The target was a DUF3168 domain-containing protein from Robiginitomaculaceae.

Target sequence: MSGSVNIAAQAEDLARAVHVVLRDNLDIQYALGGTNGEPPRLYDAAPEDPVYPYLTYGAMRSEDISADETPLSSHQITLHLWSRYTGRAEVLSLLSRVAAALDATSLSGVGPLSVRSSNPIYSDVLRAADGRTHHGLLRMSMTTQELEVNL

Starting minibinder: QETYAERLERSLDMSPEEKAEFRRRLRERLEERGLSWELFEQGEGSAPDYMDVFEEVEDEMRREQ

The two are predicted to dock like this:
Amino acid sequence: MSGSVNIAAQAEDLARAVHVVLRDNLDIQYALGGTNGEPPRLYDAAPEDPVYPYLTYGAMRSEDISADETPLSSHQITLHLWSRYTGRAEVLSLLSRVAAALDATSLSGVGPLSVRSSNPIYSDVLRAADGRTHHGLLRMSMTTQELEVNL
Amino acid sequence: QETYAERLERSLDMSPEEKAEFRRRLRERLEERGLSWELFEQGEGSAPDYMDVFEEVEDEMRREQ
Repeated sequence: MSGSVNIAAQAEDLARAVHVVLRDNLDIQYALGGTNGEPPRLYDAAPEDPVYPYLTYGAMRSEDISADETPLSSHQITLHLWSRYTGRAEVLSLLSRVAAALDATSLSGVGPLSVRSSNPIYSDVLRAADGRTHHGLLRMSMTTQELEVNL
Repeated sequence: QETYAERLERSLDMSPEEKAEFRRRLRERLEERGLSWELFEQGEGSAPDYMDVFEEVEDEMRREQ
């Protein structure tokens, strides 16, 4: 199959790595309700009437950026934080903790991908008209290469 | 006064002309899904469902580039 099939597999592996890193991060667990045997509130599709705060996974876009003989993929990942804490402190803390948790070393430790870089490229906090809901928007740029088995 | 929708558009790597087309598609797509453009624009309908549609349209337009 074409390179588009390989990119899809890397995107799946990276999405899983992102979830595993966030799920297993103690600061994220504490902040998003991952205690006492409950998983942290990390959703692809949020439940109706979710408990705040929570995180939803947004779009992921992946491209082949290979150069010379180095096979590389670039990914843009969007993450959303939803907070109803009084003021902006909770959502700002969540954005910072999520961005910090998604470092290249941590992500590389999960699946078959070597994550060469992982950087926030856009971050903002928006306030809903109700005056109580804060929406944190985080876009991350990541560069990956598949790990060579037994190297 | 910048609306919620306009604020979200800042996150898009698009020209002003592309953002105008984005808004047109997004409005249409929200209505197709039974969601309200007015609520979204004002931020009263802030919810993951709206962001799913937002990002779907974003992805479509990026694939056309």

However plausible they look, the structures and binding effects that follow were computed, not measured.

## Round 1: R7Q

We begin in the binder's first helix with R7Q, a swap predicted to stabilize binding. Arginine had formed a salt bridge with target D124 and rested against L126. Glutamine stayed against L126 and hydrogen-bonded to the backbone of R127, while binder R10 took over D124. The binder apparently added a hydrogen bond without sacrificing the charge pair. This became the parent, our best design so far.

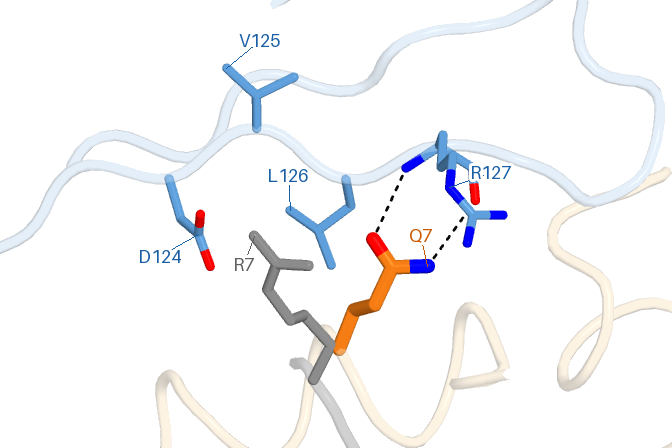
R7Q near target D124, L126 and R127, with the old side chain gray, the new one orange and target residues blue. In every panel, a dashed line is a polar contact in that particular model; the description keeps to bonds found in a majority of the models.

## Round 2: A47L

With A47L, in helix 4, predicted recognition of the target was better. Alanine already touched target W82, and leucine kept that partner, probably covering the aromatic ring with more nonpolar surface. The swap joined R7Q in the parent.

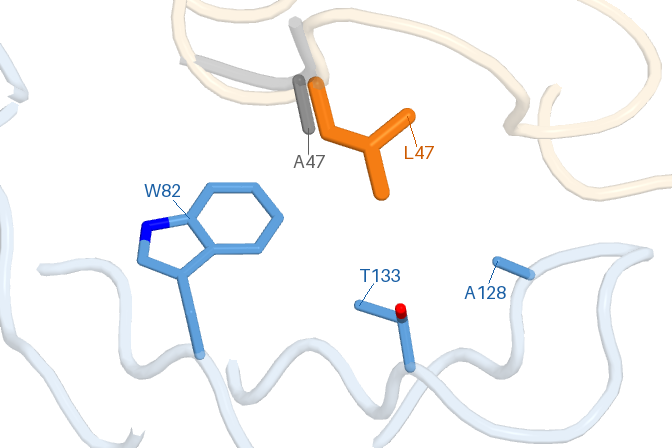
A47L with target W82, A128 and T133.

## Round 3: E55D

E55D, also in helix 4, brought a loss of predicted affinity. Glutamate had lain over target G58 and A59, hydrogen-bonding to H80 and the A59 backbone. Aspartate, one carbon shorter, still reached H80 but lost the backbone bond, a likely cost in this parent. We kept glutamate.

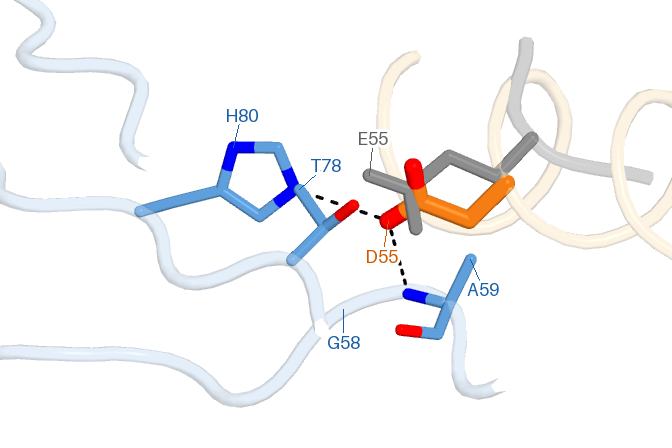
E55D with target G58, A59, T78 and H80.

## Round 4: R62K

After R62K, modelled binding remained comparable. This helix 4 arginine had leaned on target R61, close to the positive charges of both R61 and R139. Lysine still touched R61 and avoided those close approaches, but it too is positive, perhaps explaining why little changed. The parent stood.

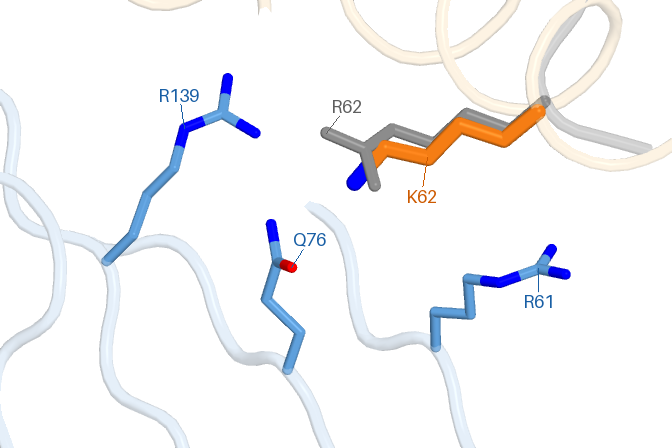
R62K with target R61, Q76 and R139.

## Round 5: E44W

As for E44W, the binder was predicted to bind worse. This loop glutamate had only grazed target A129, whereas tryptophan lay against A129 and D130. The contacts don't explain the drop, but notice that touching more of the target did not help. We discarded it.

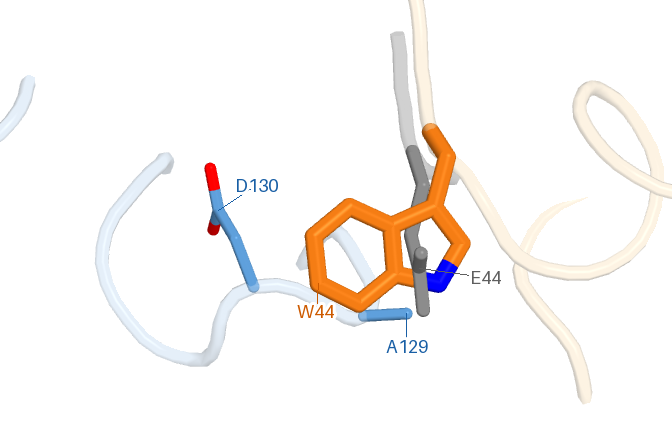
E44W with target A129 and D130.

## Round 6: Y4I, E55A and R62P

Together, Y4I, E55A and R62P were predicted to be strongly destabilizing for binding, and no reliable pose emerged. In the parent, Y4 in helix 1 touched target L126 and hydrogen-bonded to H135, E55 bonded to H80 and A59, and R62 leaned on R61. Isoleucine and alanine cannot make those side-chain bonds, and proline can disrupt a helix. No single swap could be blamed, and none was kept.

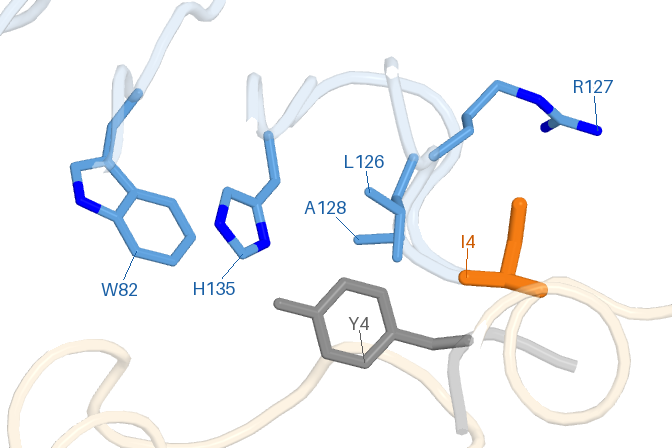
Y4I laid onto the parent's pose, with target W82, L126 and H135.

## Round 7: A5G, L39A and M61I

With A5G, L39A and M61I, predicted recognition was intact. These binder positions, in helices 1, 3 and 4 respectively, had no lasting contact with the target before or after, which probably explains the tolerance. The parent was unchanged.

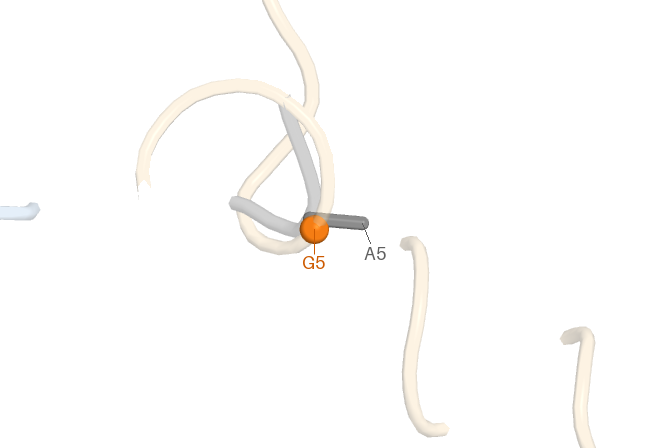
A5G, with no target residue close enough to draw.

## Round 8: R10Q

R10Q, in helix 1, gave a large loss of predicted affinity. Arginine had supplied the salt bridge to target D124, while neutral glutamine merely brushed Y122. With binder position 7 already neutral, D124 had probably lost its only charged partner. Arginine stayed.

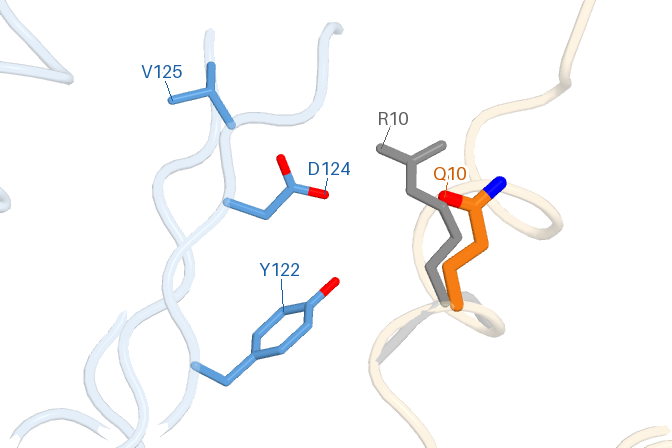
R10Q with target Y122, D124 and V125.

## Round 9: R10G

After R10G, modelled binding deteriorated. Glycine likewise gave up the bridge to target D124 and hardly reached Y122, again suggesting that the charge mattered. The contacts don't tell us why it cost less than glutamine. We left it behind.

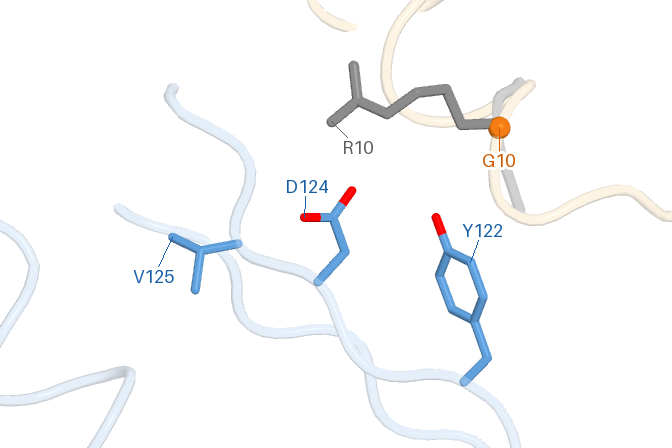
R10G with target Y122, D124 and V125.

## Round 10: E55V

With E55V, the binder was expected to bind far worse. Valine touched target G58 but could not replace glutamate's hydrogen bonds to H80 and A59. Nearby, binder P48 came away from target W82, and binder M51 from H80. A branched, nonpolar side chain seemed a poor fit for this polar spot, and we dropped it.

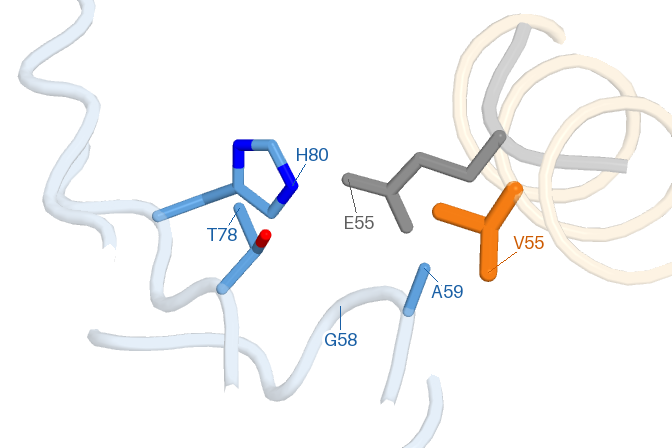
E55V with target G58, A59, T78 and H80.

## Round 11: S11W

S11W, in helix 1, was computed to destabilize binding severely. Serine had nestled against target Y122, with a backbone-mediated hydrogen bond. Tryptophan spread across Y122, L137 and R139 but lost that bond, and binder R62 left target R61. The ring may have been too bulky for the binder to settle properly. Serine remained.

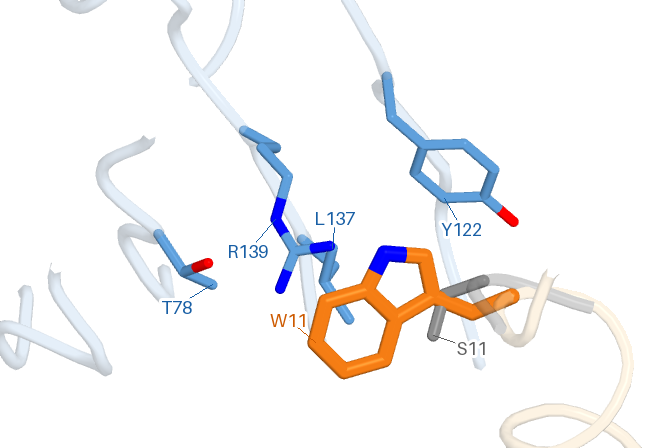
S11W with target Y122, L137 and R139.

## Round 12: Q7I, E55S and E58Q

In the variant with Q7I, E55S and E58Q, predicted recognition was far poorer, with no trustworthy pose. The parent's Q7 had bonded to the target's R127 backbone, E55 to H80 and A59, and E58, in helix 4, had formed a salt bridge with R139. Losing polar anchors on both helices could explain the result, though we couldn't separate the effects. All were discarded.

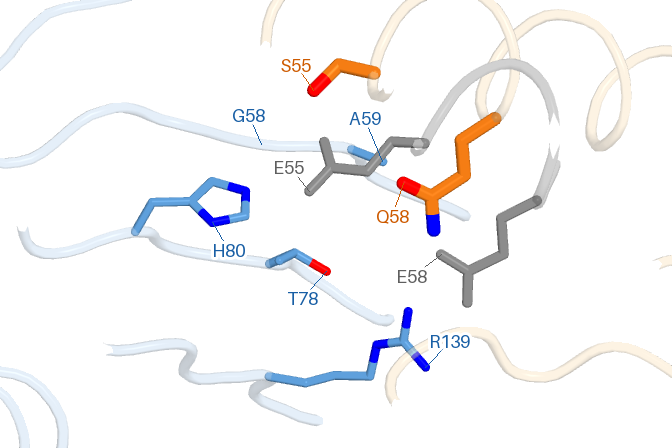
E55S and E58Q with target A59, H80 and R139.

## Round 13: E55K

E55K brought a steep loss of predicted affinity. Lysine stayed over target G58 and found the backbone of Y57, but gave up the bonds to H80 and A59. As with valine, binder P48 and M51 slipped off target W82 and H80, respectively. The site appeared to prefer an acid able to bond with H80, so the parent stood.

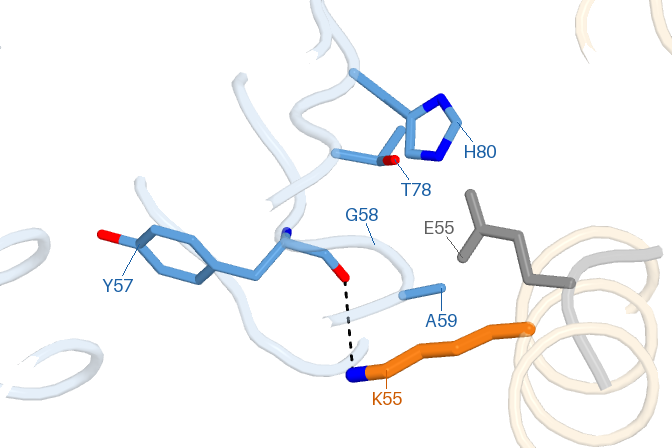
E55K with target Y57, G58, A59 and H80.

## Round 14: S11D

After S11D, modelled binding deteriorated sharply. Like serine, aspartate touched and hydrogen-bonded to target Y122, but it also placed a negative charge beside target D124. Repulsion was a likely cause, and alongside the tryptophan result, this suggested a need for something small and neutral. We kept serine.

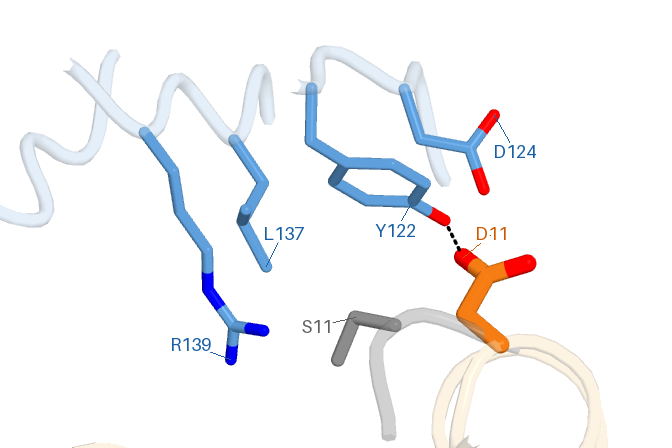
S11D with target Y122, D124 and R139.

## Round 15: P48G

As for P48G, the binder was predicted to bind much worse. Proline, early in helix 4, had tucked its ring against target A46, Y54 and W82. Glycine held on to none of them, and its flexibility may also have loosened the helix. Proline stayed.

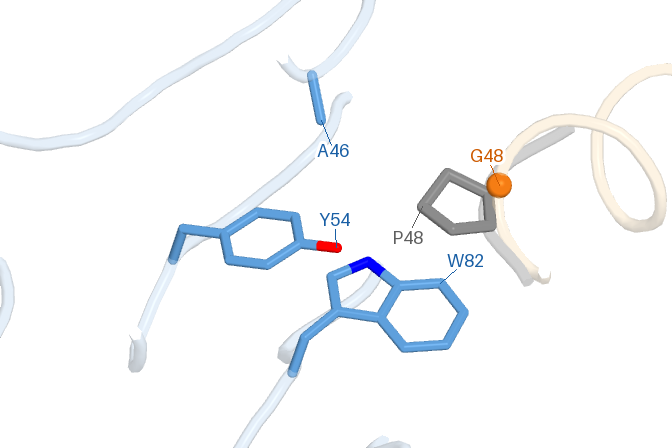
P48G with target A46, Y54 and W82.

## Round 16: E55D, D59E and R62Y

Combined, E55D, D59E and R62Y were predicted to stabilize binding. D55 again lost the bond to the target's A59 backbone, but lay against H80 and kept its hydrogen bond there. Binder D59 had scarcely touched target R61, whereas the longer E59 reached A59 and bonded to the M60 backbone. Y62 rested on R61 without arginine's repelling charge. In helix 1, Q7 traded its bond to target R127 for bonds to D124 and the V125 backbone.

Remember that E55D alone had hurt. Its companions may have compensated, but neither was tried alone, so the credit went to the set, which we kept.

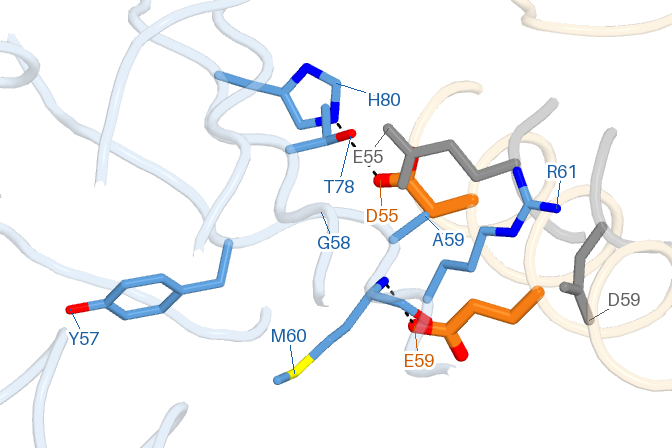
E55D and D59E with target A59, M60, R61 and H80.

## What the target wants

The best design overall carried R7Q, A47L, E55D, D59E and R62Y, and was predicted to bind far better than the starting one.

Final sequence: QETYAEQLERSLDMSPEEKAEFRRRLRERLEERGLSWELFEQGEGSLPDYMDVFDEVEEEMYREQ

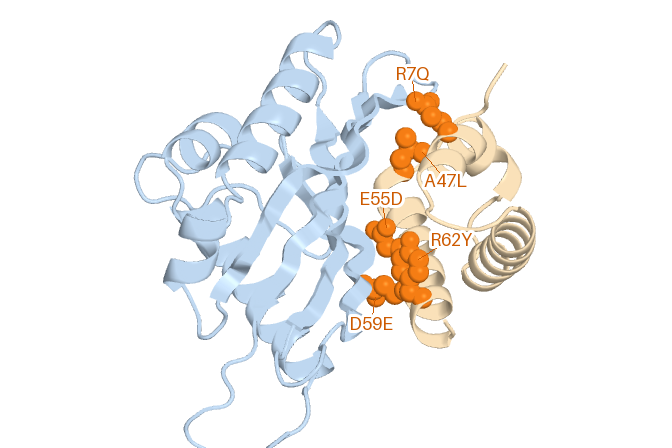
The final complex, with the target pale blue, the binder pale orange and side chains that differ from the start as orange spheres.

So what did the predictions favor? In binder helix 1, they favored glutamine at 7 for hydrogen bonding, arginine at 10 opposite target D124, and a small, neutral serine at 11 against Y122. In helix 4, they favored nonpolar leucine at 47 and proline at 48 around target W82, and an acid at 55 bonding to H80. That acid could be glutamate, or aspartate when accompanied by glutamate at 59 and tyrosine at 62.

Binder Y4 and L8 against target L126, the G43 backbone against A129, M51 against H80 and W82, and E58 opposite R139 also carried the modelled interface, though none was tested alone.

The predictions argued against removing the charge at binder position 10, bulk or negative charge at 11, tryptophan at 44, glycine at 48, and valine or lysine at 55. Throughout, suitable size and chemistry appeared to count for more than simply touching more of the target.